Client: The target is a DUF1878 family protein from Bacillaceae.

Target sequence: MTNYDIGEKIKMLEYHQKLLLKMVKETNLKFDFLIVEKSLSQKETGDILALCEKLSIDMKKQKAEGFVHFHPLFHEFQAGLQPKLEAREVIEACVEQGLFLPLMLEMKKYC

Starting antibody Fv: VH: EVTLKESGPALVKPTQTLTLTCTFSGFSFSILNTLVGWIRQPPGKALEWLANIQLIDKKYYNPSLKNRLTISKDTSKNQVVLTMTNMDPVDTATYYCARGLTHRKVVWGQGTMVTVSS VL: DIQMTQSPSSLSASVGDRVTITCLASEDISEAIAWYQQKPGKAPKLLIRAADILASGVPSRFSGSGSGTDYTLTISSLQPEDFATYYCQQQYDNTYTFGGGTKVEIK

The two are predicted to dock like this:
Amino acid sequence: MTNYDIGEKIKMLEYHQKLLLKMVKETNLKFDFLIVEKSLSQKETGDILALCEKLSIDMKKQKAEGFVHFHPLFHEFQAGLQPKLEAREVIEACVEQGLFLPLMLEMKKYC
Amino acid sequence: EVTLKESGPALVKPTQTLTLTCTFSGFSFSILNTLVGWIRQPPGKALEWLANIQLIDKKYYNPSLKNRLTISKDTSKNQVVLTMTNMDPVDTATYYCARGLTHRKVVWGQGTMVTVSS
Amino acid sequence: DIQMTQSPSSLSASVGDRVTITCLASEDISEAIAWYQQKPGKAPKLLIRAADILASGVPSRFSGSGSGTDYTLTISSLQPEDFATYYCQQQYDNTYTFGGGTKVEIK
Repeated sequence: MTNYDIGEKIKMLEYHQKLLLKMVKETNLKFDFLIVEKSLSQKETGDILALCEKLSIDMKKQKAEGFVHFHPLFHEFQAGLQPKLEAREVIEACVEQGLFLPLMLEMKKYC
Repeated sequence: EVTLKESGPALVKPTQTLTLTCTFSGFSFSILNTLVGWIRQPPGKALEWLANIQLIDKKYYNPSLKNRLTISKDTSKNQVVLTMTNMDPVDTATYYCARGLTHRKVVWGQGTMVTVSS
Repeated sequence: DIQMTQSPSSLSASVGDRVTITCLASEDISEAIAWYQQKPGKAPKLLIRAADILASGVPSRFSGSGSGTDYTLTISSLQPEDFATYYCQQQYDNTYTFGGGTKVEIK
């Protein structure tokens, strides 16, 4: 009747995910694509968003204090990313998708 | 394909409160990736940004108007609501909502004209 | 908040001309600027974001450049359909200030 089990269901879903990634490879939603491609959980994604929010606030404060170079902020960004992510790819994905644009355009200078 | 439609009164009397609703149709926004903003344009004049909200409930207001503006969302209805208090004839304008202001595929509503007069 | 001084306020040009519109920001906006085209009775249409990134479906005759406080929109060869008003908008801080607009008229 049914040959279905959890293991086979997961394999099928992983296969469907790979097919869908090929179908949408050139999407304008590069950050969302990166999340799926790198298999980030909702919690891991939330941690990245919280990091970017914090750094955006910090950068605004530092600019108001007269800072013009943000190497320490860039290093904090790098250090806060999950190991499977590279700063350059996250920055490029966020710029493409219009996320945290002031922060990402500044961080792009240090790649 | 996502479309936006502004709705609200076409005529408001001075001192009254304006309530505008932006309704989204088509696919819902990703809750992580969407800015929704309100912009107005008085007849023959420049565009003026009013407020925006992210689906994660971050709200931002034009500082010159912040004491008069409130923005909120209702994700169950796919709506964003702008309230503007103490309306004056100088607030006569076309009011737009827009999704994804910082995205290269920003979507604007058609606009709704609001006239403030006795 | 950040002021955007857009110039010129209007201009007339012939089809085929190179047209340049400028925006001066009151402070460094880190290339967080967008350019819009608006035709009468219509909502604005995005042309350029992040200073030099073309929006979807925008002809390549439109380009953006600049850094710091000085930004430029260029139309390399003006076409009859480019008659419109153009706006810059800073997207650096939470005030999202527009420039005053530039009305482009075709001779």

Consultant: None of these antibodies has been made or assayed; structures and binding effects alike are predictions.

Client: Numbering each chain sequentially, what does light Y92Q in CDR-L3 do?

Consultant: Predicted affinity is about the same, so the baseline stays. Tyrosine lies against target Met59, Lys63 and Pro102, while glutamine keeps only Pro102. Elsewhere, heavy Leu55 meets target Phe100, perhaps compensating, and light Asp28 nears the similarly charged target Glu106.

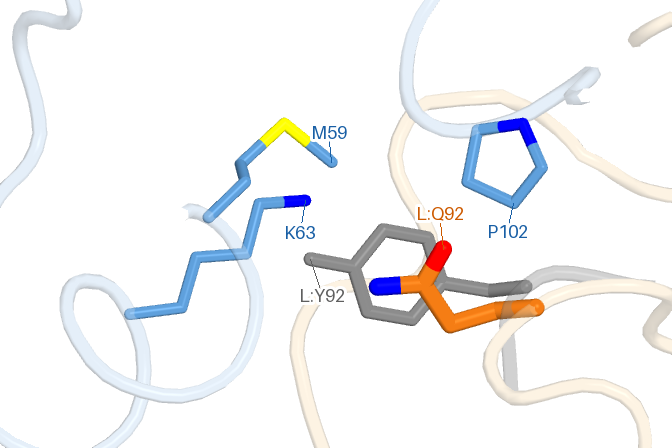
Light Y92Q, with the old side chain gray, the new one orange, and target Met59, Lys63 and Pro102 blue. Dashes in these pictures mark polar contacts in a single prediction; the text follows the consensus of the predictions, so the two can differ.

Client: And heavy L32S/N33T in CDR-H1?

Consultant: Predicted binding is essentially unchanged, and neither mutation is kept. Heavy Ser32 grazes target Asp32, where leucine has no stable contact. Heavy Thr33 retains asparagine's packing against target Leu99 but loses its hydrogen bond and packing with Asp32.

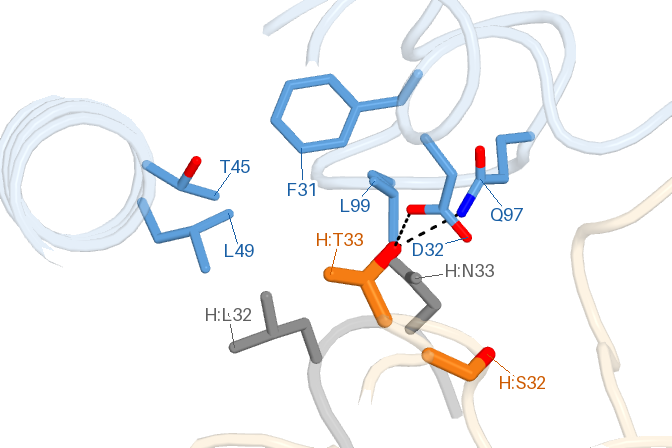
Heavy L32S/N33T, with target residues including Asp32 and Leu99.

Client: What about heavy T102N in CDR-H3?

Consultant: It brings a large predicted loss. Threonine rests against target Gly98 and hydrogen-bonds to its backbone; with asparagine, the antibody cannot be placed reliably. Both side chains are polar, so threonine's branched shape and hydroxyl position probably matter.

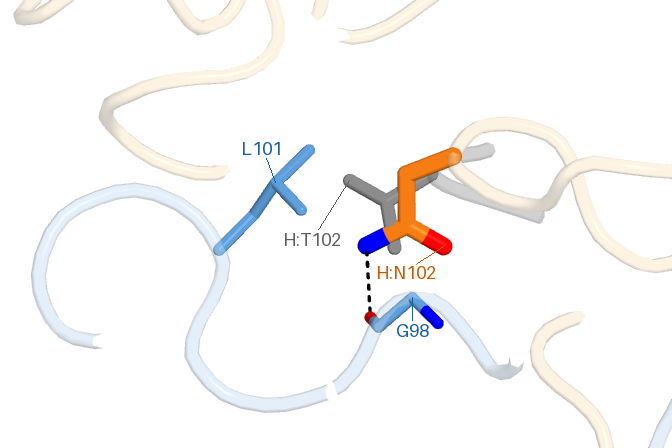
Heavy T102N, with target Gly98 and Leu101.

Client: Suppose heavy T102N comes with light S30A in CDR-L1?

Consultant: Predicted affinity is again far lower than the baseline's. Alanine lacks the hydroxyl through which light Ser30 bonds to target Lys63 and Glu106. However, the modelled complex is uncertain, and T102N suffices for a large loss, so alanine's own effect is unknown.

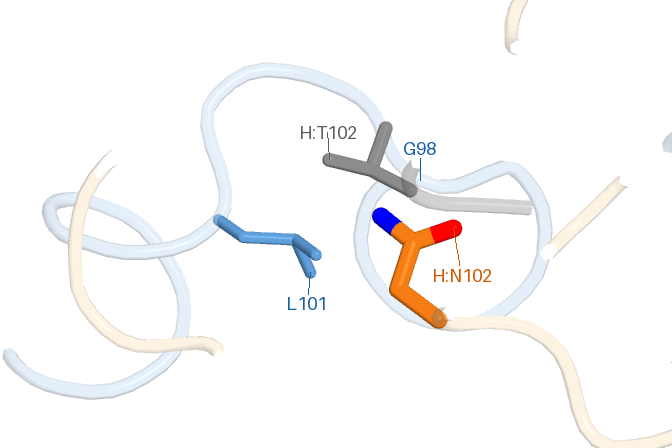
Heavy T102N in the paired candidate, with target Gly98 and Leu101.

Client: How does heavy H103S in CDR-H3 fare?

Consultant: This candidate is predicted to bind much more tightly and becomes the baseline. Histidine touches target Asn28 and Gln97, serine only Gln97. Yet heavy Arg104 gains a backbone-to-backbone hydrogen bond with target Glu96, light Ser30 packs against target Glu106, and light Glu31 forms a salt bridge with target Lys109. The smaller residue may let both chains settle closer.

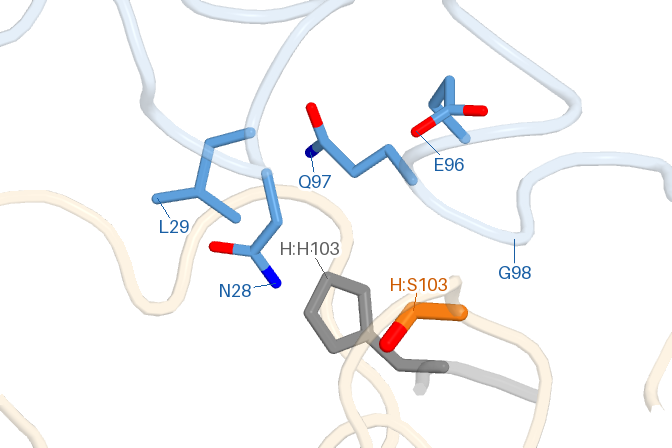
Heavy H103S, with target residues including Asn28, Glu96 and Gln97.

Client: What happens with heavy K58N in CDR-H2 plus light S30Y?

Consultant: Together they are predicted to weaken binding greatly. They remove the charge that pairs with target Glu53 and the serine that bonds to target Lys63 and Glu106. No dependable arrangement emerges, and this pair cannot show how much each mutation costs.

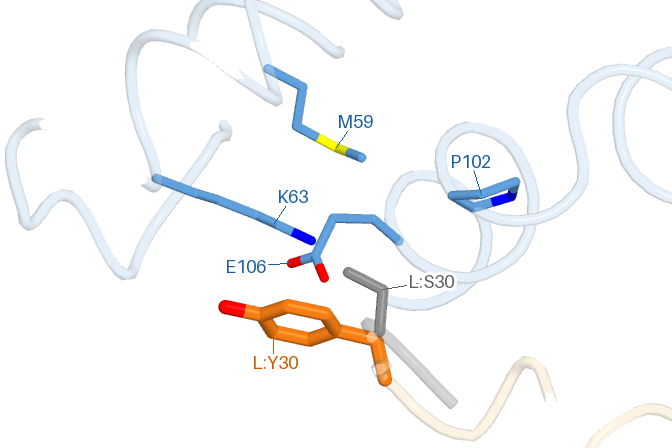
Light S30Y, with target Met59, Lys63, Pro102 and Glu106.

Client: And light Y92W?

Consultant: Predicted affinity is lower, so tyrosine stays. In this baseline it contacts target Lys60, Lys63 and Pro102, whereas tryptophan misses Lys60. Light Ser30's packing against target Glu106 and light Glu31's bridge to target Lys109 also disappear, suggesting that the larger ring displaces CDR-L1.

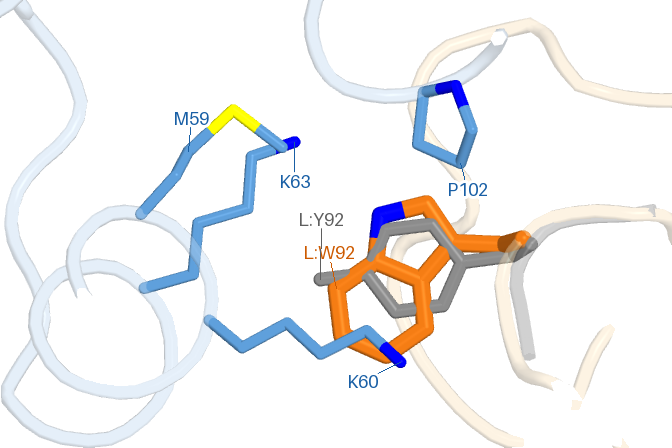
Light Y92W, with target Met59, Lys60, Lys63 and Pro102.

Client: What does heavy K58A do?

Consultant: The predicted loss is large. Alanine cannot replace lysine's salt bridge to target Glu53. Light Arg49 gains a bridge to target Glu96, but heavy Arg104 loses its backbone bond there, and light Glu31 and Tyr92 release target Lys109 and Lys63, respectively. That one charge pair may steady the wider interface.

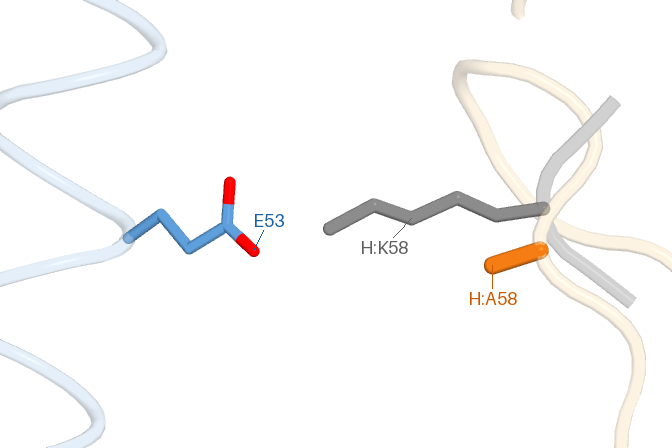
Heavy K58A, with target Glu53.

Client: How about light D93W in CDR-L3?

Consultant: It is predicted to bind more weakly. Aspartate only skims target Lys60, while tryptophan packs against Ser56 and Lys60, and light Ala32 reaches target Leu101. But light Tyr92 loses target Lys60 and Lys63, so the added bulk seems to cost its neighbor more useful contacts.

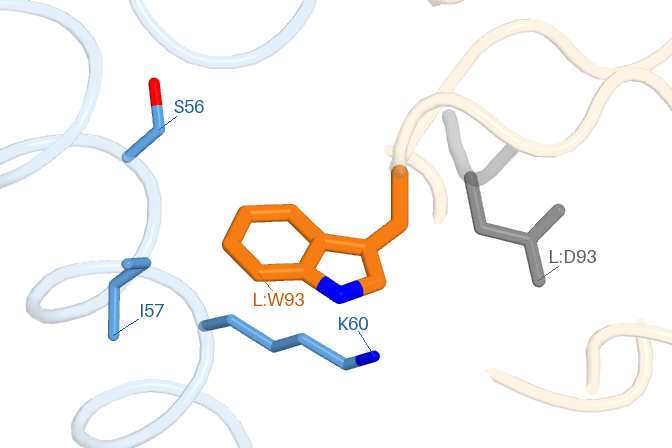
Light D93W, with target Ser56, Ile57 and Lys60.

Client: And the framework mutation light R49Y?

Consultant: Predicted affinity is much lower. Both residues hydrogen-bond to the backbone of target Val95, and tyrosine adds packing against Val95 and Leu101, so the contacts do not explain it. Losing positive charge near target Glu96 is one possibility.

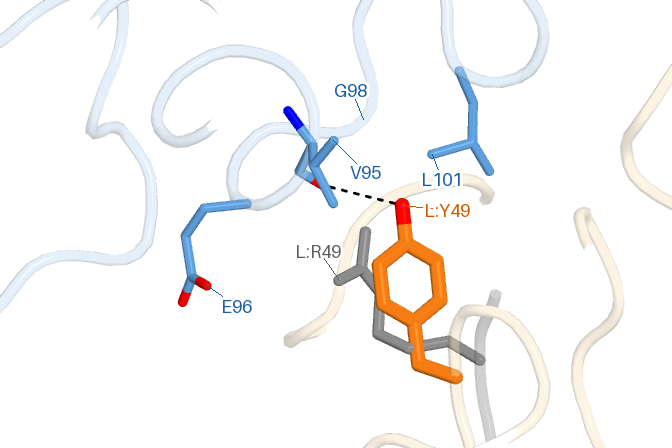
Light R49Y, with target Val95, Glu96, Gly98 and Leu101.

Client: What comes of heavy N33L?

Consultant: A predicted loss. Leucine keeps the contact with target Leu99 and adds target Leu49, but gives up asparagine's hydrogen bond to target Asp32. A bulky nonpolar group may sit poorly beside that carboxylate.

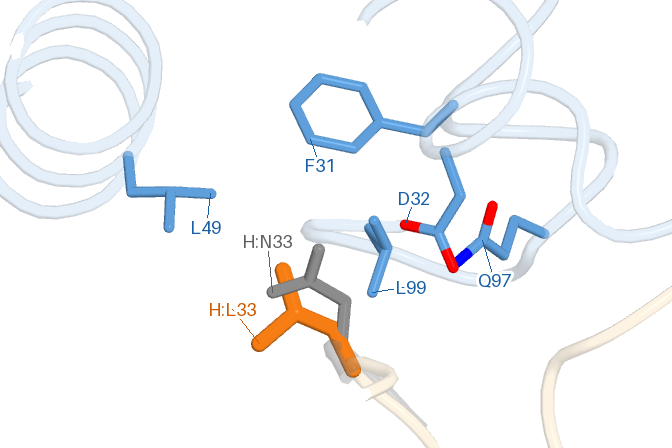
Heavy N33L, with target residues including Asp32, Leu49 and Leu99.

Client: And heavy S30A/N33T, both in CDR-H1?

Consultant: The pair is predicted to weaken binding. Both original residues hydrogen-bond to target Asp32. Alanine makes no lasting contact, and threonine merely brushes target Asp32, Gln97 and Leu99. Losing both bonds is a plausible cause, though neither mutation is isolated.

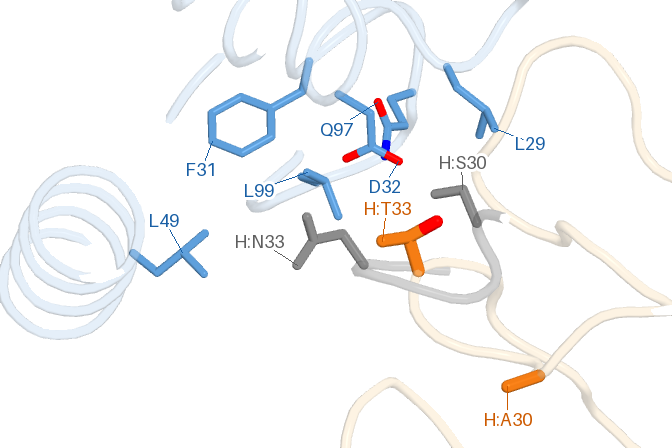
Heavy S30A/N33T, with target residues including Asp32, Gln97 and Leu99.

Client: What about light I33L in CDR-L1?

Consultant: Predicted affinity is higher, and the mutation joins heavy H103S in the baseline. Neither isoleucine nor leucine consistently touches the target, so contacts offer no explanation. The different branching might adjust the loop's support from within.

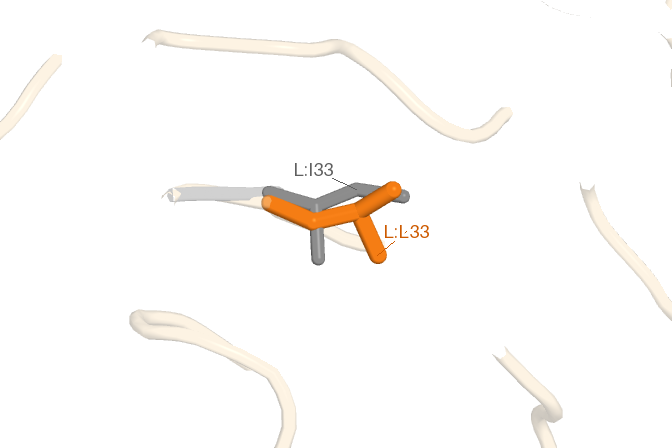
Light I33L, with no target residue near enough to show.

Client: What does light S30Y do by itself?

Consultant: This candidate is predicted to bind far more weakly. Serine hydrogen-bonds to target Lys63 and Glu106 and fits against Pro102 and Glu106. With tyrosine, the antibody's placement is uncertain; the ring is probably too large for this spot.

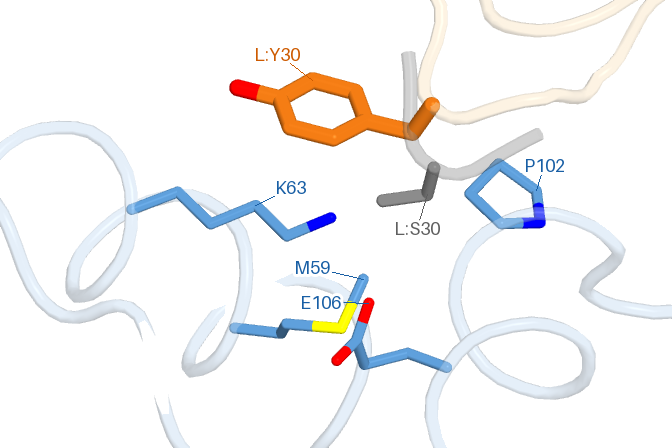
Light S30Y alone, with target Met59, Lys63, Pro102 and Glu106.

Client: And heavy N33G/R104S, in CDR-H1 and CDR-H3?

Consultant: They give a predicted gain, and both enter the baseline. Heavy Asn33 has no persistent contact in the preceding baseline, and glycine just grazes target Leu99. Heavy Ser104 gives up arginine's salt bridge to target Glu96, keeps the packing and backbone pairing, and adds hydrogen bonds to that glutamate's backbone and side chain. Those short-range bonds may help, but either mutation could be responsible.

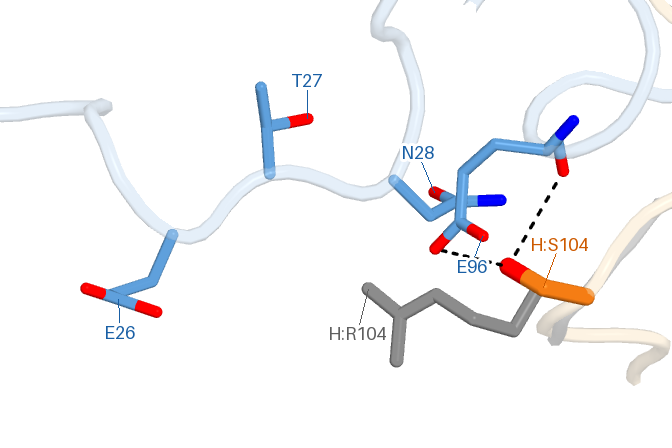
Heavy R104S, with target Glu26, Thr27, Asn28 and Glu96.

Client: How about heavy G33N with light I53D in CDR-L2?

Consultant: Predicted affinity is lower, so neither is kept. Asparagine bonds to target Asp32 and Gln97 and packs against Leu99, while light Arg49 gains packing with target Val95. Light Asp53 loses isoleucine's faint contact with Val95. The added contacts leave the loss unexplained, and the two mutations cannot be separated.

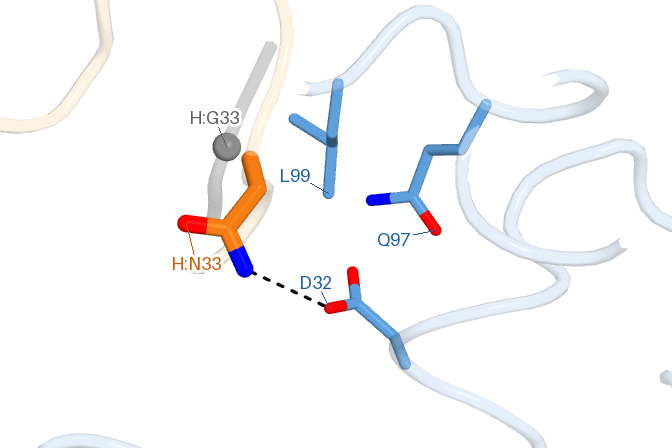
Heavy G33N, with target Asp32, Gln97 and Leu99.

Client: Which candidate ranks highest overall?

Consultant: The one carrying heavy N33G/H103S/R104S and light I33L. It is predicted to bind far more tightly than the start, with a confidently modelled interface.

Its sequence: VH: EVTLKESGPALVKPTQTLTLTCTFSGFSFSILGTLVGWIRQPPGKALEWLANIQLIDKKYYNPSLKNRLTISKDTSKNQVVLTMTNMDPVDTATYYCARGLTSSKVVWGQGTMVTVSS VL: DIQMTQSPSSLSASVGDRVTITCLASEDISEALAWYQQKPGKAPKLLIRAADILASGVPSRFSGSGSGTDYTLTISSLQPEDFATYYCQQQYDNTYTFGGGTKVEIK

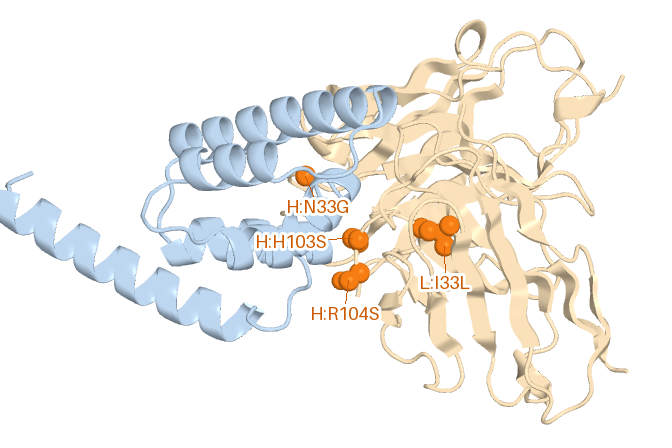
The final complex, with the target pale blue, the binder pale orange, and side chains differing from the start as orange spheres.

Client: What does this target want from a binder?

Consultant: In heavy CDR-H3, the predictions favor compact polar residues: Thr102 against target Gly98, Ser103 against target Gln97, and Ser104 bonded to target Glu96, although Ser104 appears only together with heavy Gly33. They also favor heavy Lys58's positive charge opposite target Glu53, and probably heavy Ser30's hydroxyl beside target Asp32.

On the light chain, they favor small Ser30 between target Lys63 and Glu106, Arg49 at the backbone of target Val95, and Leu33 away from direct contact. Light Tyr92 suits target Lys60, Lys63 and Pro102, though glutamine is tolerated in the starting design. Light Asp28 and Glu31 pair with target Lys63 and Lys109, but neither is varied.

The predictions argue against asparagine at heavy 102, leucine at heavy 33, removing the charge at heavy 58, tyrosine at light 30 or 49, and tryptophan at light 92 or 93. They favor well-placed hydrogen bonds and charge pairs over added bulk.